# Nanobody recognition of a DUF2493 domain-containing protein

The target was a DUF2493 domain-containing protein.

Target sequence: MRVLICAGRYYADSRLCRRVLEAFQRLHEVRVVIHGGSQFLGAHIEDWARETGAHIVRYPPNWQLHGKHAERLRNSFMLADSRPDIVLALPGGEDTEELLAQARVRGIQTLSVDAQ

Starting nanobody, numbered sequentially along the chain: QWQLVESGGGLVQAGGSLRLSCTASGFTFSIVYMGWYRQTAGNEREWVAFIMDAEDLAYADSVKGRFTISRDNAKNTVYLQMNSLKPEDTAVYYCAAAGSTPRYRAHWGQGTPVTVSS

All structures and binding changes described here were predicted by computation, not observed in experiments.

## 1. T101W

When T101W was modeled in the starting design, the complex was greatly destabilized. Thr101, in the binder's CDR3 loop, had made a backbone hydrogen bond to target Arg26. With tryptophan there, the binder could not be placed reliably on the target. The bulky indole may have been hard to accommodate, although no dependable structure showed this. The starting design remained the current lead.

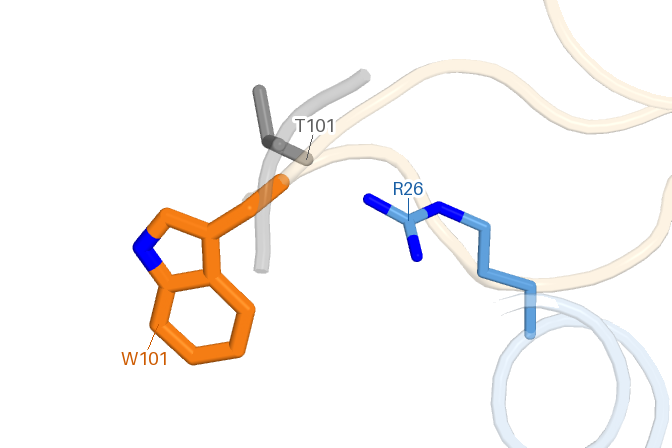
T101W near target Arg26, with the old side chain in gray, the new one in orange and the target in blue. The close-ups each come from a single predicted structure, whose polar contacts are dashed; the description keeps to bonds found in a majority of the models.

## 2. D56N

The D56N variant was compared with the current lead, and its predicted binding was judged equivalent. Asp56 in CDR2 had rested against target Leu16 and formed a salt bridge with target Arg19. Asparagine, similar in shape but neutral, kept the packing and lost the salt bridge, while binder Leu57 gained contact with target Asp114. The charge thus appeared dispensable, but the mutation was not kept.

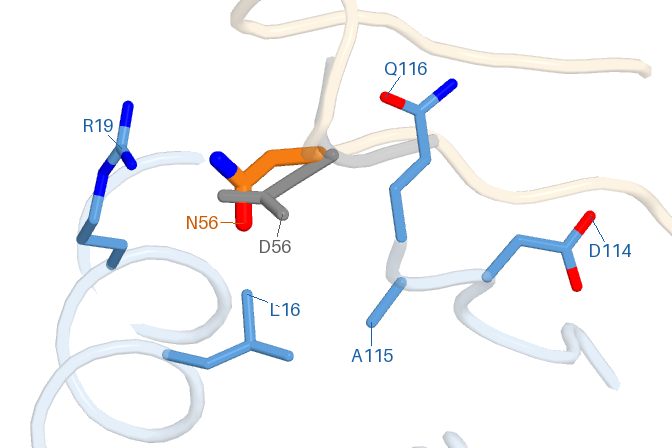
D56N with target Leu16, Arg19 and Asp114 to Gln116.

## 3. A98D

A98D yielded a binder predicted to grip the target far less firmly than the current lead. Ala98 in CDR3 had lain against target Arg26, and the variant gave no trustworthy bound structure. An aspartate near an arginine might seem attractive, but a carboxylate must shed water to enter a packed site, and that cost may have gone unrepaid here. Alanine was retained.

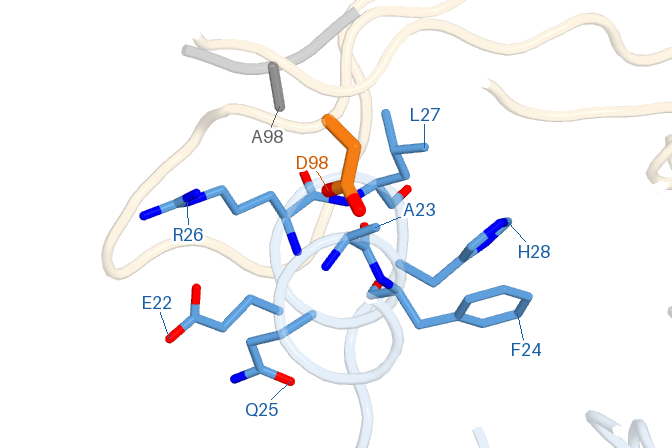
A98D laid onto the current lead's pose, beside target Glu22 to His28.

## 4. Y33P

With Y33P in place, the binder was expected to bind the target better. Tyr33 in CDR1 had touched Ala23 and Arg26 on a target helix, and the smaller proline kept the Ala23 contact. CDR3 adjusted as well: Ala98 reached target Leu27 and Gly99 gained a backbone-to-backbone hydrogen bond with target Arg26, while Ser100 lost its bond to that residue. Removing the large ring probably let the loops settle more snugly around the helix. This variant became the current lead.

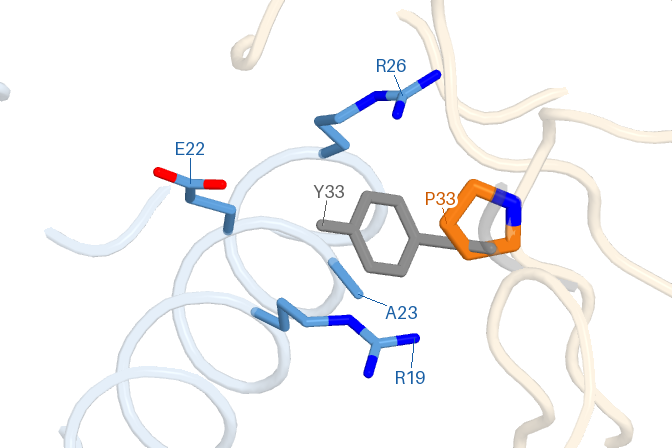
Y33P facing target Arg19, Glu22, Ala23 and Arg26.

## 5. T101Y/P102L

Engineering T101Y/P102L into the current lead gave the target a looser predicted partner. Binder Thr101 by now only grazed target Arg26, and tyrosine did no more. Binder Pro102 had leaned on target Gln25, whereas leucine found no lasting contact. Lost packing, lost proline rigidity or aromatic bulk at position 101 could each have contributed. Both mutations were dropped.

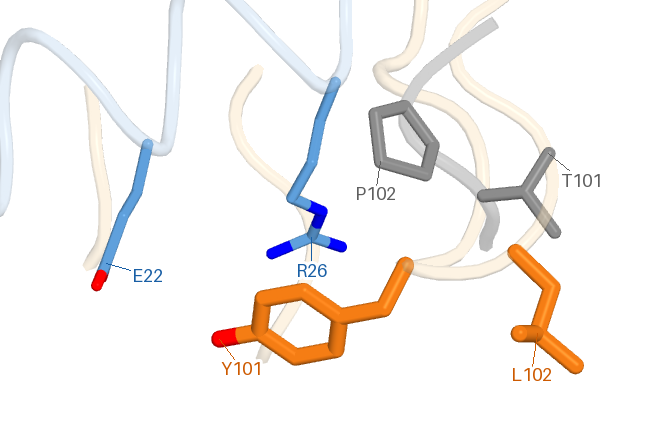
T101Y/P102L near target Glu22 and Arg26, with the earlier binder laid onto the variant's pose.

## 6. A106P

With A106P in place, computed binding was about the same as for the current lead. Ala106 in CDR3 had made a nonpolar contact with target Leu27, and proline preserved it. The loop apparently accepted the ring's backbone constraint without profiting from it, so the lead was unchanged.

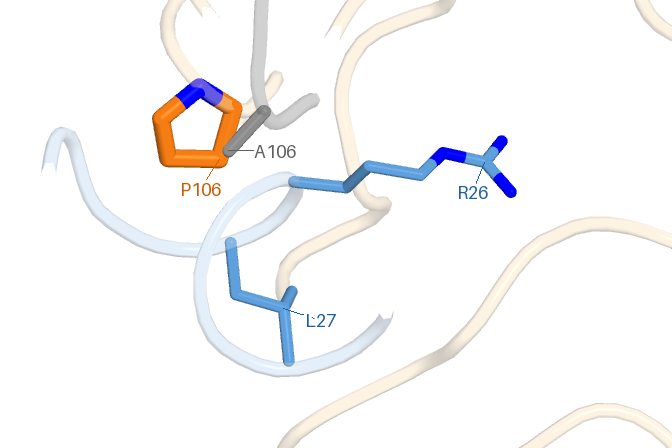
A106P beside target Arg26 and Leu27.

## 7. R105S/A106L

When R105S/A106L was modeled, the stability of the complex was essentially unaffected. Neither arginine nor serine at binder position 105 engaged the target steadily, and Leu106 met target Leu27 as alanine had. Binder Gly99 lost its hydrogen bonding to target Arg26, and binder Asp56 left target Leu16. In CDR1, however, Ile31 gained a backbone hydrogen bond to target Arg26 and Pro33 reached target Leu27. These exchanges may have canceled out, and neither mutation was kept.

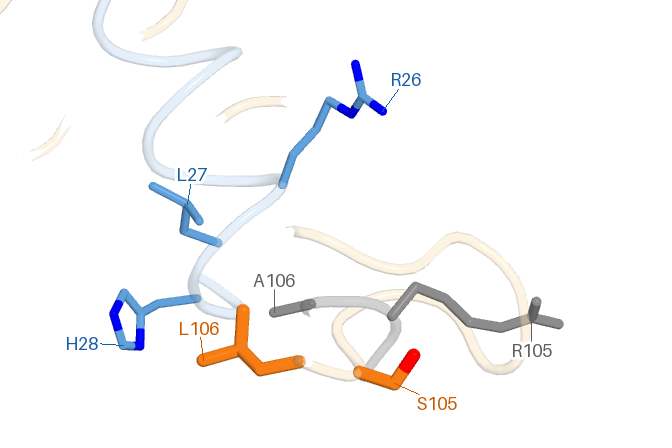
R105S/A106L with target Arg26, Leu27 and His28.

## 8. G99T

Set against the current lead, the G99T variant was judged equivalent in predicted binding. Binder Gly99 had hydrogen-bonded through its backbone to target Arg26, which threonine only brushed. The salt bridge from binder Asp53 to target Arg19 also disappeared, as did the contact of binder Asp56 with target Leu16. The contacts did not explain why these losses cost so little. Glycine stayed.

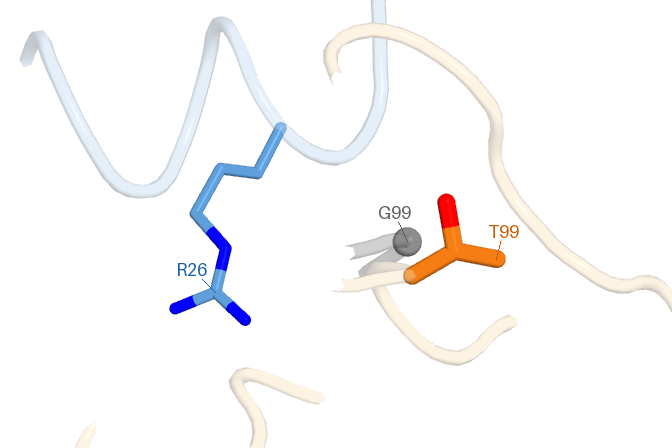
G99T next to target Arg26.

## 9. D53N

D53N produced a binder expected to hold the target about as firmly as the current lead. Asp53 in CDR2 had formed a salt bridge with target Arg19, while asparagine made no persistent contact. As with D56N, removing one charge near this arginine mattered little, perhaps because water competes well for such ion pairs. The mutation was not carried forward.

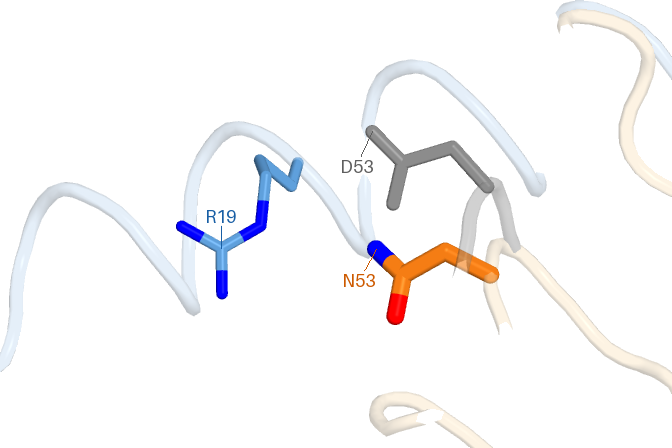
D53N near target Arg19.

## 10. G99L

Carrying G99L, the binder was predicted to bind much as before. Like threonine, leucine gave up the backbone hydrogen bonding to target Arg26 for a marginal contact, and binder Tyr37 no longer packed against target His28. Position 99 seemed to tolerate a larger side chain without making use of it. The current lead stood.

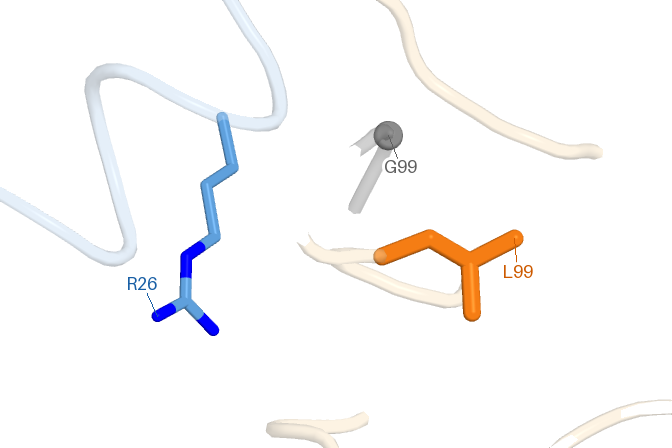
G99L beside target Arg26.

## 11. L57T

Once L57T was introduced, the target had a tighter predicted partner. Leu57 in CDR2 had been joined to target Asp114 by a hydrogen bond between their backbones. Threonine kept that bond and added another to Asp114, although binder Asp53 lost its salt bridge with target Arg19. A small hydroxyl-bearing side chain probably suited this acidic neighbor better than a hydrocarbon that cannot donate a hydrogen bond. The Y33P/L57T design became the current lead.

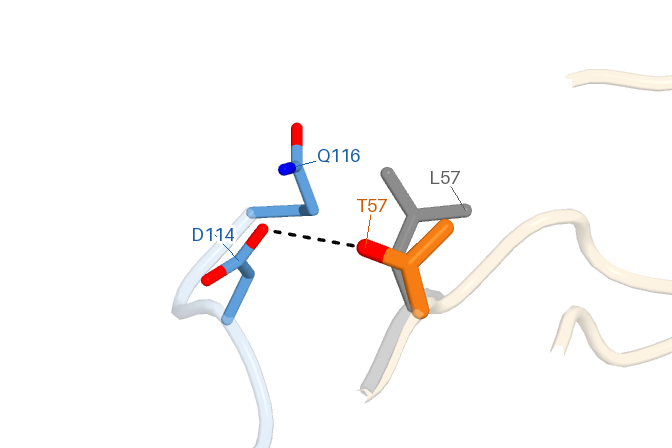
L57T with target Asp114 and Gln116.

## 12. A98D

With A98D placed in the new lead, predicted binding was far weaker. Binder Ala98 now nestled against both Arg26 and Leu27 of the target, and aspartate again left the binding arrangement unresolved. The same result in two backgrounds suggested a local cause, most likely a charged group forced against a largely nonpolar patch. The mutation was discarded.

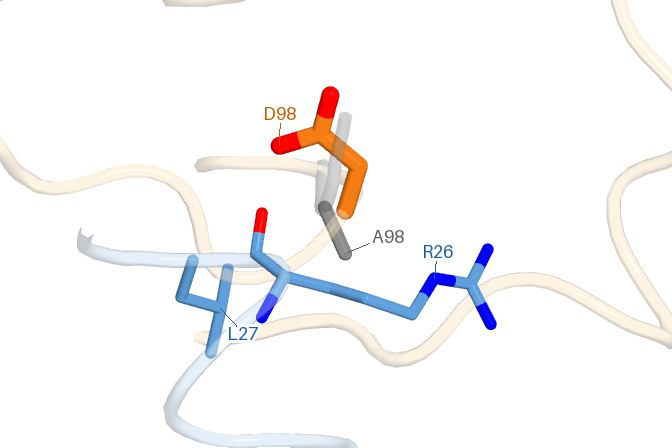
A98D superimposed on the current lead's pose, near target Arg26 and Leu27.

## 13. M52T/A106P

When M52T/A106P was modeled, the complex was greatly stabilized. Met52 in CDR2 had stretched across target Arg19, Val20 and Ala23, whereas the shorter threonine touched only Ala23. Nearby, binder Phe50 gained contacts with target Val20 and Phe24. Binder Pro106 maintained the contact with target Leu27, and binder Asp61 lost its packing against target Thr110.

Shortening residue 52 may have let the Phe50 ring seat more fully on the nonpolar face of the helix. A106P alone had been neutral in an earlier lead, which pointed toward M52T, but M52T was never tested alone and a joint effect remained possible. Both mutations joined the current lead.

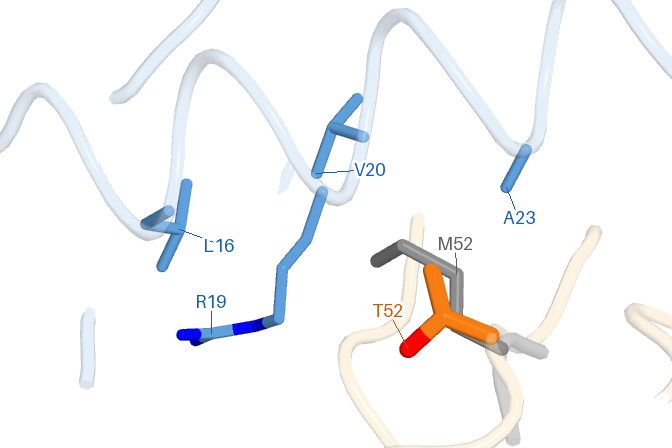
M52T among target Leu16, Arg19, Val20 and Ala23.

## 14. Y59N/G99K

The Y59N/G99K variant was assessed against the current lead, and its computed binding was equivalent. Asn59 in CDR2 retained tyrosine's backbone pairing with target Ser112 and replaced its packing against target Asp114 with a hydrogen bond. Binder Lys99 lost glycine's hydrogen bonding and scarcely met target Arg26, while binder Asp61 regained packing with target Thr110. The mutations may have been individually neutral or mutually offsetting, and neither was kept.

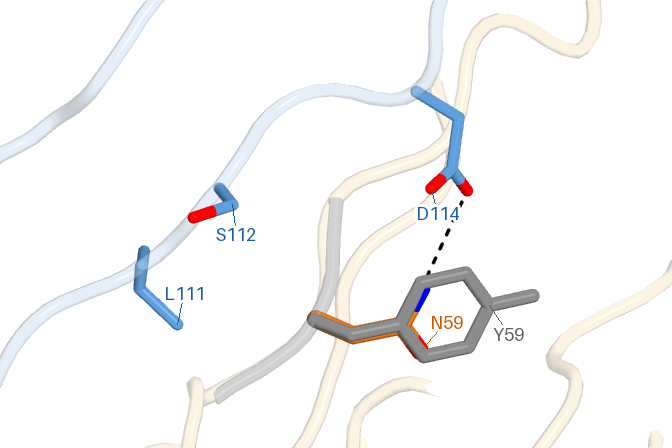
Y59N alongside target Leu111, Ser112 and Asp114.

## 15. A98H

A98H gave a binder predicted to grip less firmly than the current lead. Histidine preserved alanine's contacts with target Arg26 and Leu27 and even hydrogen-bonded to their backbone, but binder Gly99 lost its backbone-to-backbone bond with Arg26. Since that bond had proved expendable in other variants, crowding by the imidazole ring seemed the likelier cause. Alanine was retained.

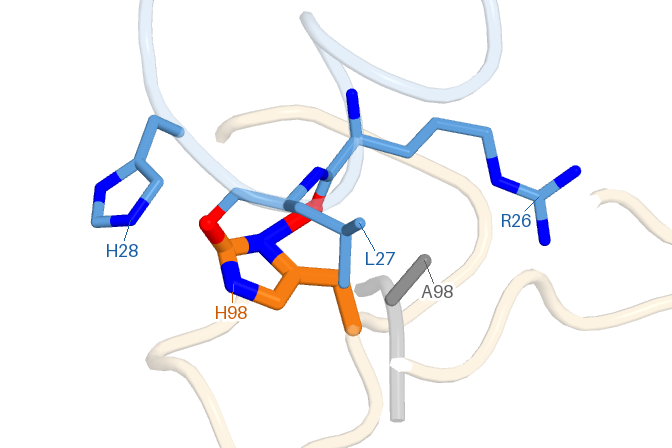
A98H against target Arg26, Leu27 and His28.

## 16. A58T

With A58T in place, the binder was expected to bind the target worse. Ala58 in CDR2 had sat against target Val113, and threonine reached target Leu111 as well. Binder Phe50 lost its own contact with Leu111 and picked up target Ala23, while binder Asp61 gained packing with target Thr110. The branched, partly polar side chain may have intruded on a nonpolar cluster that was already well filled. The lead did not change.

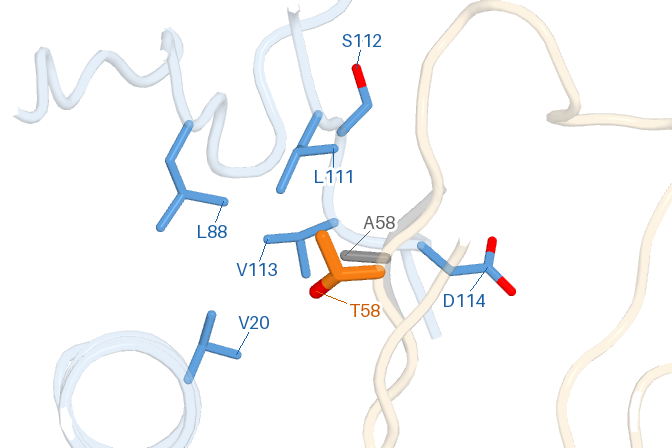
A58T with target Val20, Leu88 and Leu111 to Asp114.

## 17. Y59F

Building Y59F into the current lead left it an essentially unchanged partner in the prediction. Phenylalanine, which lacks tyrosine's hydroxyl, lost the contact with target Asp114 but preserved the backbone hydrogen bond with target Ser112. Together with the asparagine variant, this suggested that binder position 59 contributed mainly through its main chain. Tyrosine stayed.

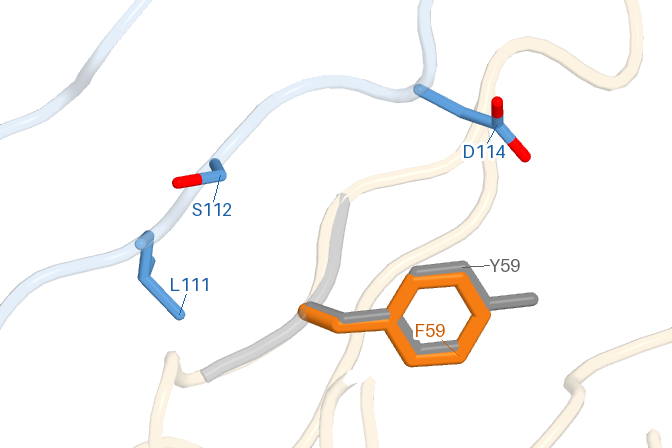
Y59F beside target Leu111, Ser112 and Asp114.

## 18. A58F

With A58F in place, modeled binding was far weaker than for the current lead. Where alanine had touched only target Val113, phenylalanine also spread over target Val20, Leu111 and Ser112. Meanwhile binder Phe50 lost target Val20 and Phe24, and binder Trp47 lost target Leu27. As with threonine, added bulk appeared to win local contacts at the expense of the existing aromatic packing, here more severely. The mutation was rejected.

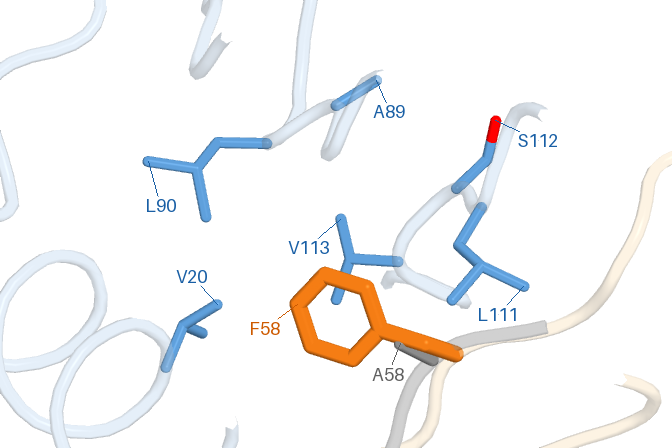
A58F among target Val20, Ala89, Leu90 and Leu111 to Val113.

## 19. A98E

When A98E was modeled, the complex was destabilized. Glutamate kept alanine's contact with target Arg26, without forming a salt bridge, and lost the one with target Leu27. Binder Phe50 also left Leu27, and binder Gly99 lost its backbone pairing with Arg26, although binder Tyr104 gained contact with target Gln25. The penalty was milder than for aspartate, perhaps because the longer chain could carry its charge farther from the packed site. The current lead was retained.

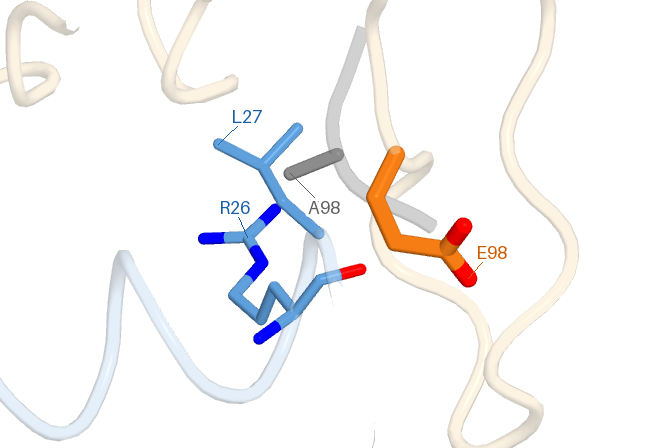
A98E near target Arg26 and Leu27.

## The final design and what the target favored

The best design was the Y33P/M52T/L57T/A106P nanobody of variant 13. It was predicted to bind far better than the starting design, and its interface was modeled with confidence.

Final sequence: QWQLVESGGGLVQAGGSLRLSCTASGFTFSIVPMGWYRQTAGNEREWVAFITDAEDTAYADSVKGRFTISRDNAKNTVYLQMNSLKPEDTAVYYCAAAGSTPRYRPHWGQGTPVTVSS

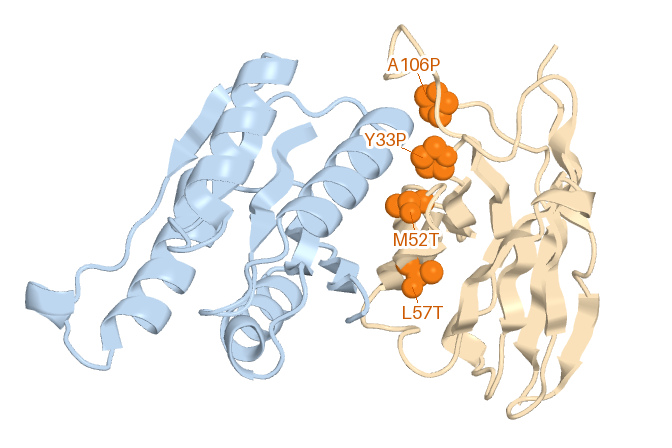
The final complex, with the target in pale blue, the binder in pale orange and the side chains that differ from the start as orange spheres.

The predictions favored an aromatic center, with binder Trp47 and Phe50 covering target Phe24, Leu27 and Leu111, and binder Tyr37 hydrogen-bonding to target His28. Alongside it, the backbones of binder Thr57, Tyr59 and Asp61 paired with target Asp114, Ser112 and Thr110, respectively, and Asp61 formed a salt bridge with target Arg104. Binder positions 37, 47, 50 and 61 were never mutated, so their importance was inferred from contacts alone.

Around this center, the predictions favored compact binder residues: proline at 33, a hydrogen-bonding threonine at 57, alanine at 58 and 98, and threonine at 52 in combination with proline at 106. Positions 59, 99, 105 and 106 tolerated the substitutions tried, and either acidic residue at 53 or 56 could be neutralized. They disfavored larger side chains at 58, larger or acidic ones at 98, tryptophan at 101 and the T101Y/P102L pair. At positions 58 and 98 especially, extra contacts from a larger side chain did not translate into stronger predicted binding.